# Mutating a nanobody against a DUF5659 protein

The target is a DUF5659 domain-containing protein from Arcobacteraceae: MNNKTTHLINILTQLLDGKKLSSIDIRASNSNQYFCTIKNNGIELIEVIKPNLTNRGYHLERRLNLSDDNLKKAKQYLDKLKGIV

The starting nanobody, numbered sequentially along its chain: QVQLVESGGGLVQAGDSLRLACAASGITVSSYIMGWFRQAPGKEREYIARILRKDGFTYYADSVKGRYTISRDNAKNTAYLQMNSLKPEDTANYYCAAIKVSGDNSYGDYEYYWGQGTQVTVSS

Predicted complex (target, then binder):
Amino acid sequence: MNNKTTHLINILTQLLDGKKLSSIDIRASNSNQYFCTIKNNGIELIEVIKPNLTNRGYHLERRLNLSDDNLKKAKQYLDKLKGIV
Amino acid sequence: QVQLVESGGGLVQAGDSLRLACAASGITVSSYIMGWFRQAPGKEREYIARILRKDGFTYYADSVKGRYTISRDNAKNTAYLQMNSLKPEDTANYYCAAIKVSGDNSYGDYEYYWGQGTQVTVSS
């Protein structure tokens, strides 16, 4: 099992739970790569620009698009990832 | 006016089964993603099951997988949650939800219709 797969599973589980996530919520360097990987697997994320807590700069907050097809894709990808582990 | 009314909760012992019902009016359950959520005292609301509109595909949170089954009866306009092998940690207020599948805007949150909840208490 690799570190990338572990992070992807954690992120997808939280997104399917309906949580909103940003790169600062992930305990990993360059965590934006995981959101990119999820999108590259055909899963649609709603991304909203939010100001940082310091009011200096911005970050992207992501949540899952809750359409039928997208939820099915997200769950199927999560199941696939868990089967590798 | 949309209304979701849960029923079937109660006090049971560990190992028992319960079936919750969510009677809907003002919407057609087959036109919405229906879901069940639960909230234990002092905890955040947790999703547990969803049934999709198009093909009735179902999926579950890991905490209940294999023990719970979501279903719907379109003729009765009702969604159900069959809960088997209940554990004390399943004690919670259970909510039915109908998810507005608007595709949503880039700046908005998910929009849900919620029921009032039905309490399930599982004693050891």

Every structure and outcome here is a computed prediction, and none has been confirmed by experiment.

## The loops facing target D68 and R63

Binder I33 in CDR1 grazes target L66, D68 and L71, and D55 in CDR2 forms a salt bridge with target K72. Do I33->Y and D55->W together improve affinity? No, predicted affinity drops, and no reliable pose emerges. Added bulk or the loss of the charge pair could be responsible, but the mutations cannot be separated.

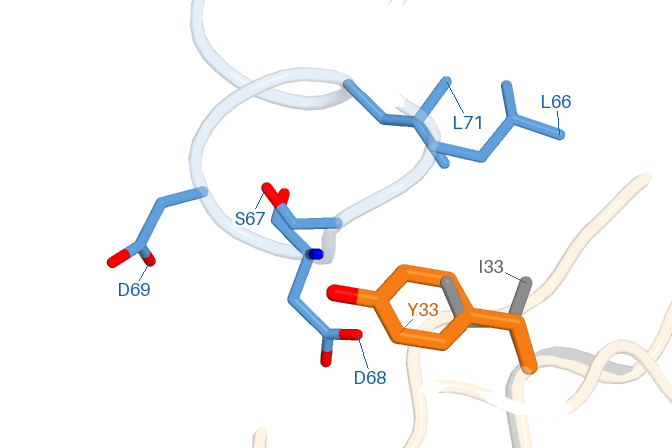
I33->Y overlaid on the parent's pose near target L66, D68 and L71, with the old side chain gray, the new one orange and target residues blue. In every panel, a dashed line is a polar contact in that particular model; the text goes by what most predictions agree on, which may be fewer bonds.

The backbone of G108 in CDR3 hydrogen-bonds to target R63. Would G108->R strengthen the grip? No, the modelled grip weakens, and the binder's placement becomes uncertain. Arginine may be unwelcome beside another positive charge, or the loop may need glycine's flexibility.

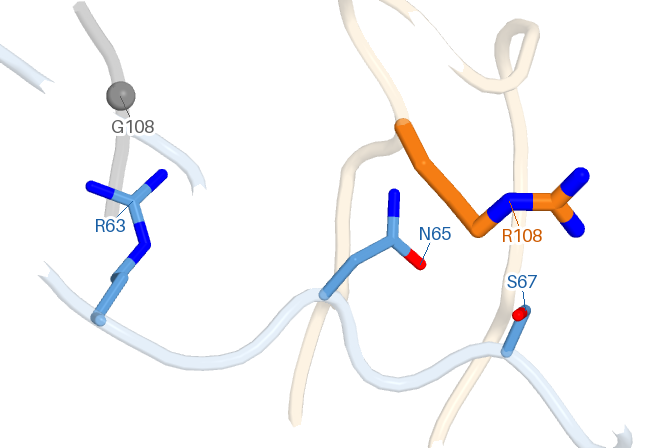
G108->R overlaid on the parent's pose near target R63, N65 and S67.

K54 in CDR2 and N105 in CDR3 make backbone hydrogen bonds to target D68 and R63, respectively. Do K54->D and N105->L leave binding intact? No, they impair predicted binding and yield no dependable pose. Aspartate could repel target D68, though the leucine may share the blame.

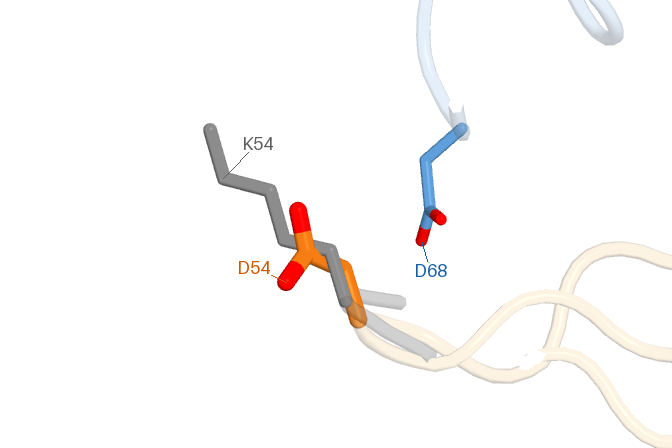
K54->D overlaid on the parent's pose beside target D68.

R53 in CDR2 rests against target D68, holding it through a salt bridge and a backbone hydrogen bond. Does the R53->N variant enhance binding? No, it reduces computed binding, and the complex cannot be placed with confidence. Short, neutral asparagine cannot supply the salt bridge, which probably matters here.

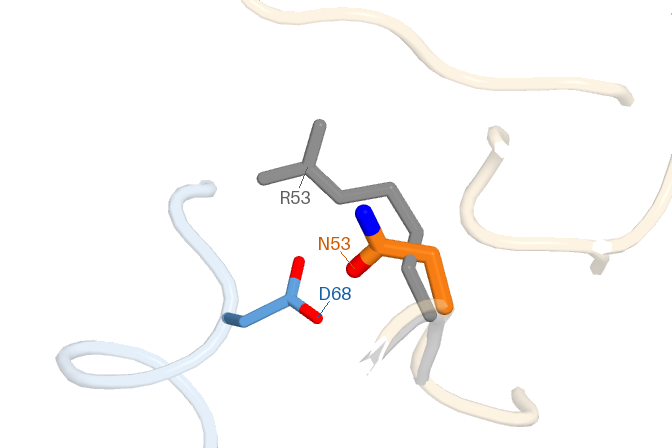
R53->N overlaid on the parent's pose beside target D68.

## The middle of CDR3 and the start of CDR2

Y107 in CDR3 only brushes target V48. Does Y107->V improve affinity? No, predicted affinity is about steady, and the parent stays. Valine brushes target I46, while binder Y110 loses its packing against target G18. The ring at 107 seems to contribute little.

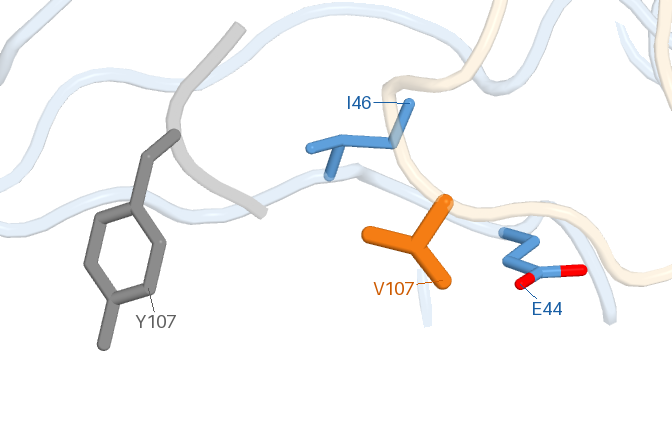
Y107->V near target E44 and I46, with the parent overlaid on the new pose.

L52 in CDR2 nestles against target D68 and L71. Would L52->I strengthen the grip? No, the expected grip weakens, with no trustworthy pose. Isoleucine is just as hydrophobic but branches nearer the backbone, so shape probably matters.

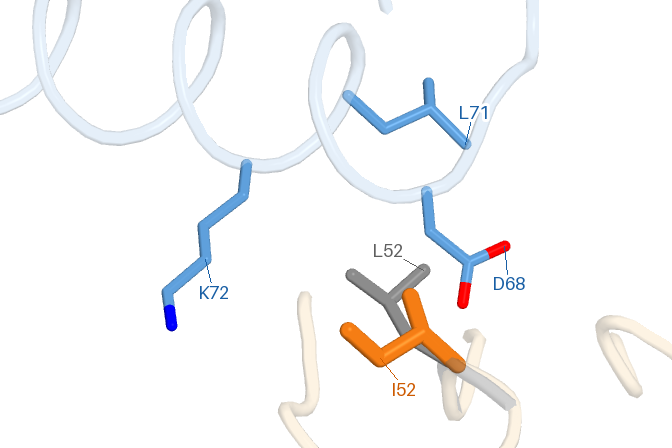
L52->I overlaid on the parent's pose near target D68, L71 and K72.

D104 in CDR3 has no lasting contact with the target. Does D104->A leave binding intact? Yes, it improves predicted binding, and this variant becomes the parent. Alanine lightly touches target I46, and binder F57 gains packing against target K75. Removing an unpaired charge near a hydrophobic side chain may help the loop settle.

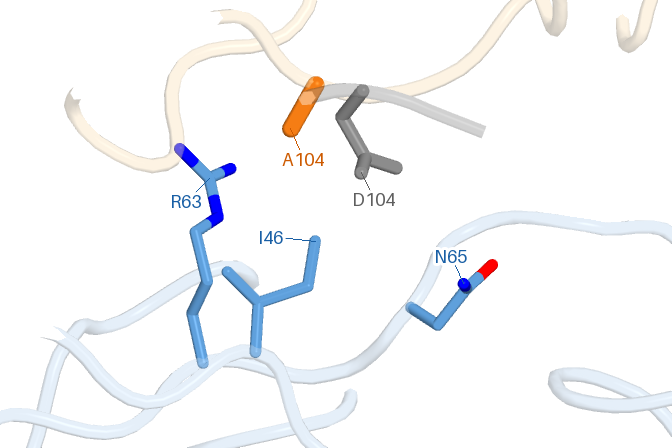
D104->A near target I46, R63 and N65.

R50 in CDR2 hydrogen-bonds to the backbone of target L16. Does the R50->K variant enhance binding? Yes, modelled binding improves greatly, and the mutation is carried forward. Lysine bonds to the backbones of both target L16 and D17, and binder Y59 now bonds to the L16 backbone too. The compact ammonium group probably suits the carbonyls at this helix end better than arginine's broad tip.

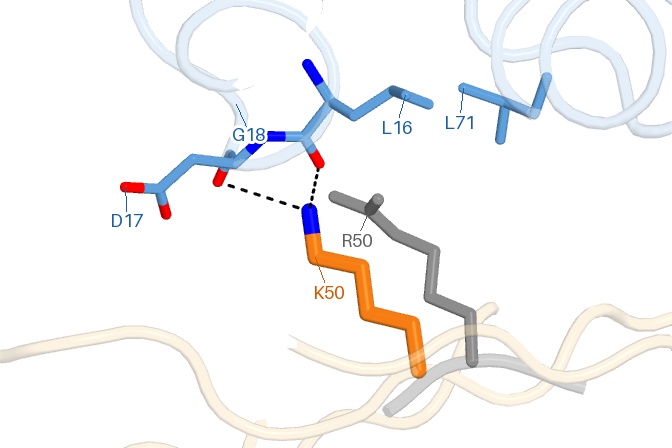
R50->K near target L16, D17, G18 and L71.

## Aromatic side chains and their neighbours

F57 in CDR2 lies against target K72 and K75. Y110 in CDR3 lies against target R63 and L66 and hydrogen-bonds to the L64 backbone. Do F57->D and Y110->E improve affinity? No, predicted affinity falls sharply, and no credible pose remains. Acids near positive residues look attractive, but apparently cannot replace both rings at once.

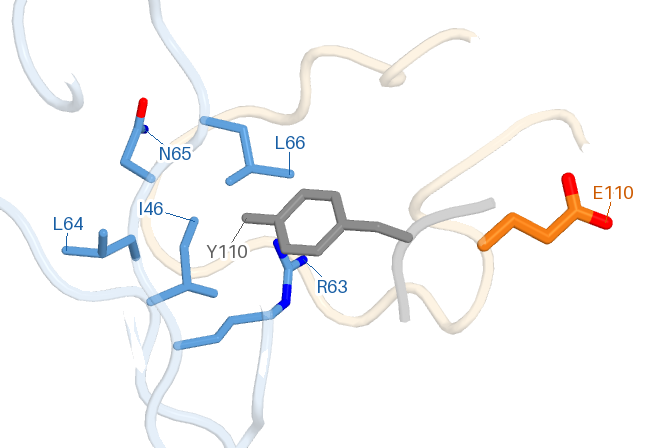
Y110->E near target I46, R63, L64 and L66.

In the current parent, G108 still bonds through its backbone to target R63. Would G108->R strengthen the grip in this setting? No, the computed grip is much weaker. The backbone bond survives, and binder D109 even gains a salt bridge with target R63, so the contacts do not explain the loss. Loop strain or charge repulsion remains plausible.

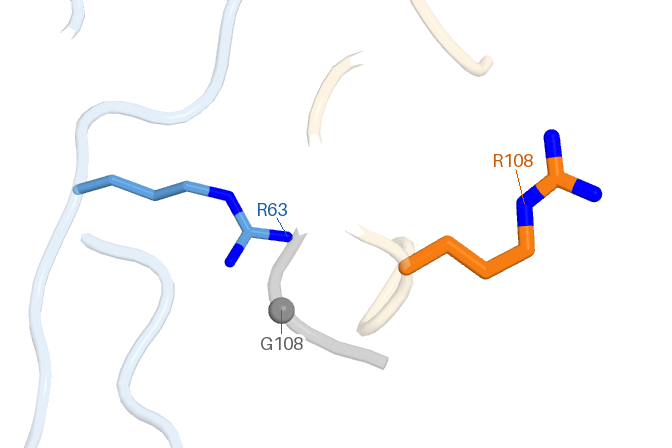
G108->R beside target R63, with the parent overlaid on the new pose.

Does F57->D alone, replacing the ring against target K72 and K75, leave binding intact? Yes, predicted binding is essentially untouched, and the parent is kept. Aspartate only skims target K72, and the pose shifts. Binder K50 and R53 lose bonds to the backbones of target D17 and L66. In possible compensation, K50 packs against target L71, while binder I99 and S102 engage target L66. This points to Y110->E, or the combination, as the earlier problem.

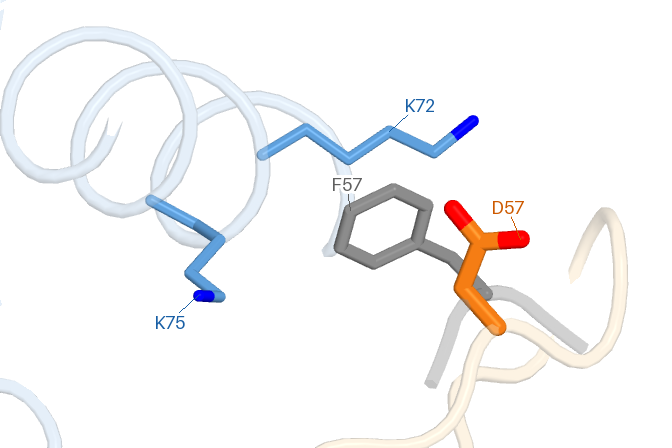
F57->D near target K72 and K75.

The hydroxyl of binder Y110 can bond to the target L64 backbone while its ring covers R63 and L66. Does the Y110->F variant enhance binding? No, it greatly reduces expected binding. The packing persists, but that bond disappears, as do those from binder K50 to target D17 and binder R53 to target L66. A ring this large may need a polar anchor to sit well here.

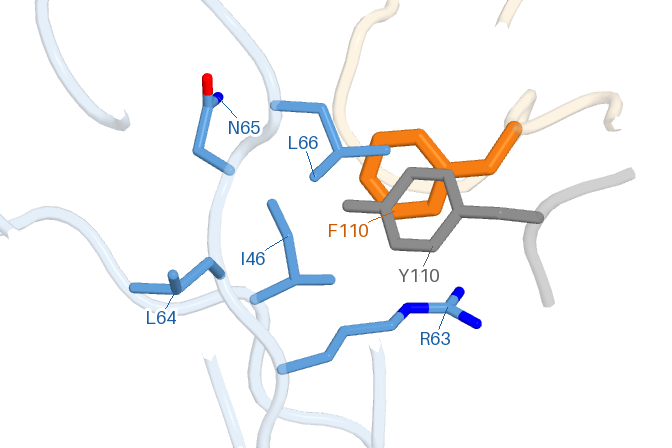
Y110->F near target R63, L64 and L66.

## Along CDR3

Binder S106 makes glancing contact with target R63. Does S106->W improve affinity? No, predicted affinity drops steeply. Tryptophan reaches target I46, V48 and R63 but only grazes them. The contacts offer no clear cause, though its bulk may disturb the loop.

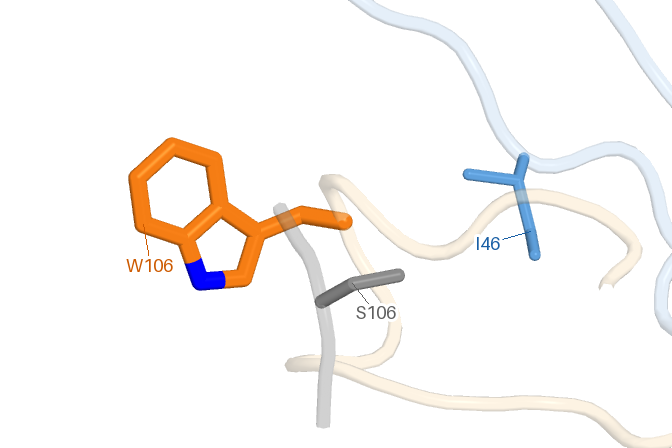
S106->W near target I46, with the parent overlaid on the new pose.

Binder D109 forms a salt bridge with target K20, and Y110 contacts target R63, L64 and L66. Would D109->N with Y110->F strengthen the grip? No, the modelled grip is far weaker, and no pose is convincing. Y110->F is already costly alone, so the price of neutralizing D109 is unclear.

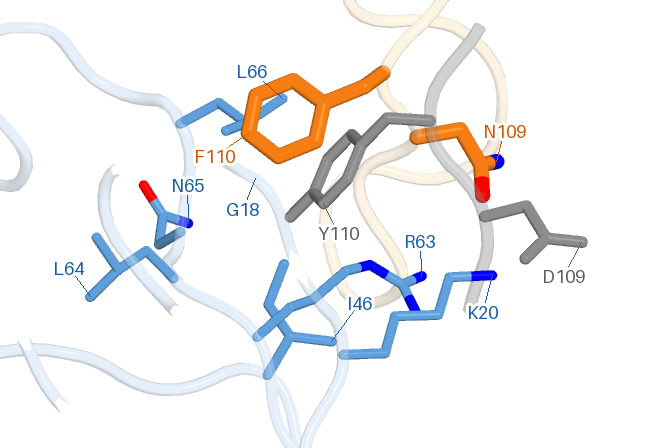
D109->N and Y110->F near target K20, R63, L64 and L66.

Binder Y112 just reaches target D17 and G18. Does Y112->L leave binding intact? No, it severely impairs predicted binding. Leucine makes no persistent contact. Binder K50 and Y59 lose their bonds to target D17 and L16, respectively, and binder D109 loses its bridge to target K20. The tyrosine may brace residues that contact the target more directly.

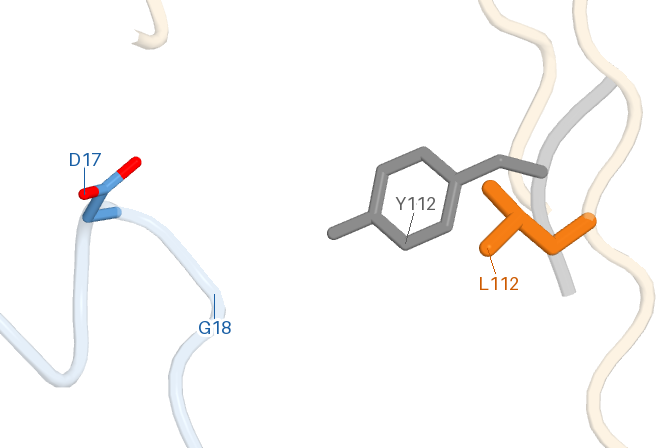
Y112->L near target D17 and G18.

Binder Y107 now has no stable target contact, while Y110 packs against target R63 and L66 and bonds to L64. Does the variant with Y107->K and Y110->P enhance binding? Yes, computed binding improves, and both mutations enter the parent. Lysine packs against target I46 and makes a backbone bond to target R63. Proline keeps the packing at 110 without the hydrogen bond. Binder N105 bonds to target N65, binder S106 meets target S67, and binder D109 trades target K20 for R63. The loop may be adopting a better-fitting shape, but neither mutation can be credited alone.

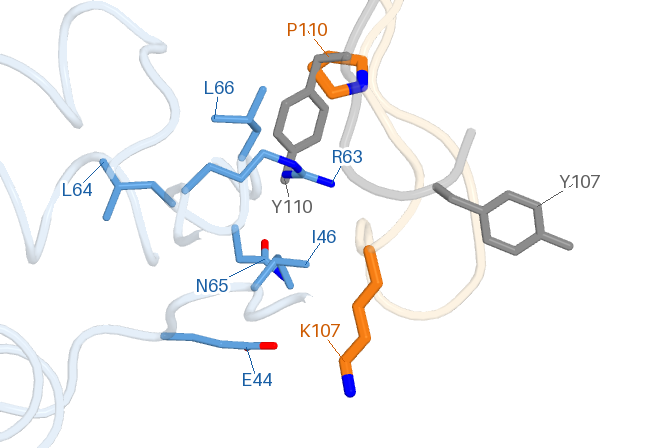
Y107->K and Y110->P near target I46, R63 and L66.

## Packing around target L66, L71 and K72

Binder F57 still rests on target K72 and K75. Does F57->V improve affinity? No, predicted affinity falls a long way. Valine packs only against K72, and the pose shifts. Binder D109 regains target K20, but binder K50, L52 and R53 lose contacts with target D17, L71 and L66, respectively. Valine offers neither the ring's reach nor aspartate's attraction to lysines, which may explain the difference, although aspartate was tested in another parent.

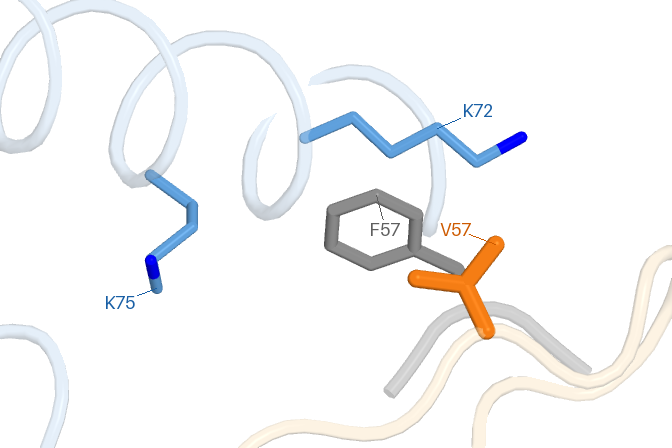
F57->V near target K72 and K75.

Binder P110 sits against target R63 and L66. Would P110->N strengthen the grip? No, the expected grip weakens markedly. Asparagine packs only against L66, and although binder D109 regains target K20, binder K50, R53 and Y59 each lose a bond to the target backbone. Proline's rigidity and nonpolar ring probably help position the loop.

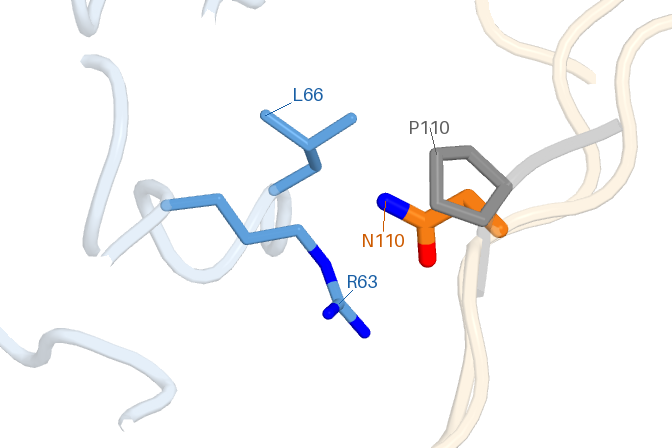
P110->N near target R63 and L66.

Binder L52 remains packed against target D68 and L71. Does L52->T leave binding intact? No, predicted binding suffers badly. The binder takes a different pose, with threonine against target G18 and L66. Like isoleucine, threonine branches close to the backbone, again suggesting that leucine's shape matters.

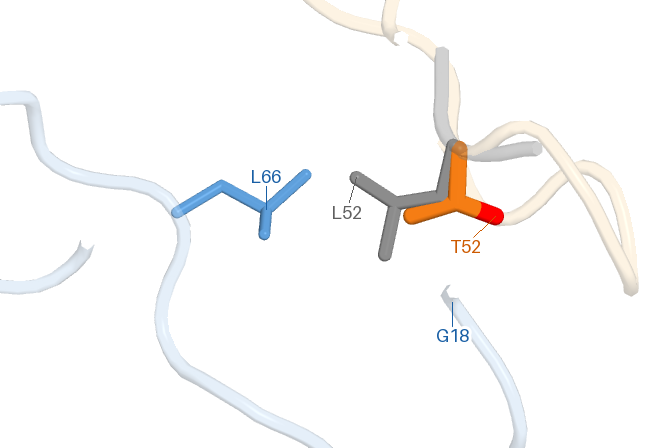
L52->T near target G18 and L66, with the parent overlaid on the new pose.

## The whole interface

The best design carries R50->K, D104->A, Y107->K and Y110->P. Its interface is modelled with confidence, and its predicted binding is far better than the starting nanobody's.

Its sequence is: QVQLVESGGGLVQAGDSLRLACAASGITVSSYIMGWFRQAPGKEREYIAKILRKDGFTYYADSVKGRYTISRDNAKNTAYLQMNSLKPEDTANYYCAAIKVSGANSKGDPEYYWGQGTQVTVSS

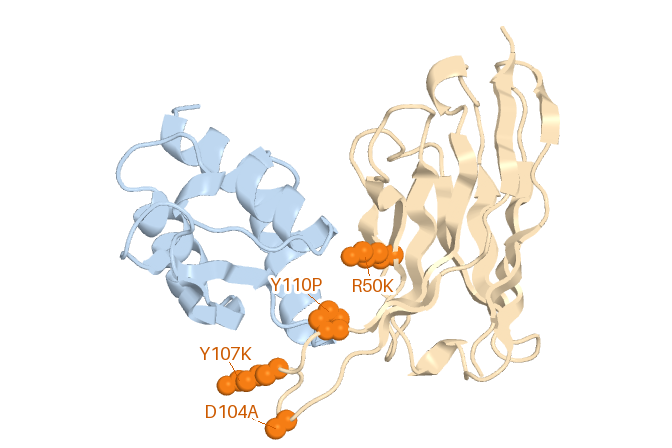
The final complex, with the target pale blue, the binder pale orange and the side chains that differ from the start as orange spheres.

In CDR2, the predictions favor lysine at 50 for the target's L16 and D17 backbone, leucine at 52 against target L71, and arginine at 53 for target D68. Phenylalanine at 57 suits target K72 and K75, though aspartate is tolerated in one parent. Binder Y59 engages target L16 and K75, while binder D55 and D62 pair with target K72 and K82, but none of these is tested alone.

In CDR3, the predictions favor alanine at 104, serine at 106, glycine at 108 and tyrosine at 112. Lysine at 107 and proline at 110 work as a pair across target I46, R63 and L66, with binder D109 bridging to R63.

They argue against early branching at 52, asparagine at 53, valine at 57, tryptophan at 106, arginine at 108, phenylalanine or asparagine at 110, and leucine at 112. Even conservative mutations at lightly contacting positions deserve caution, since they can undo bonds elsewhere in the modelled interface.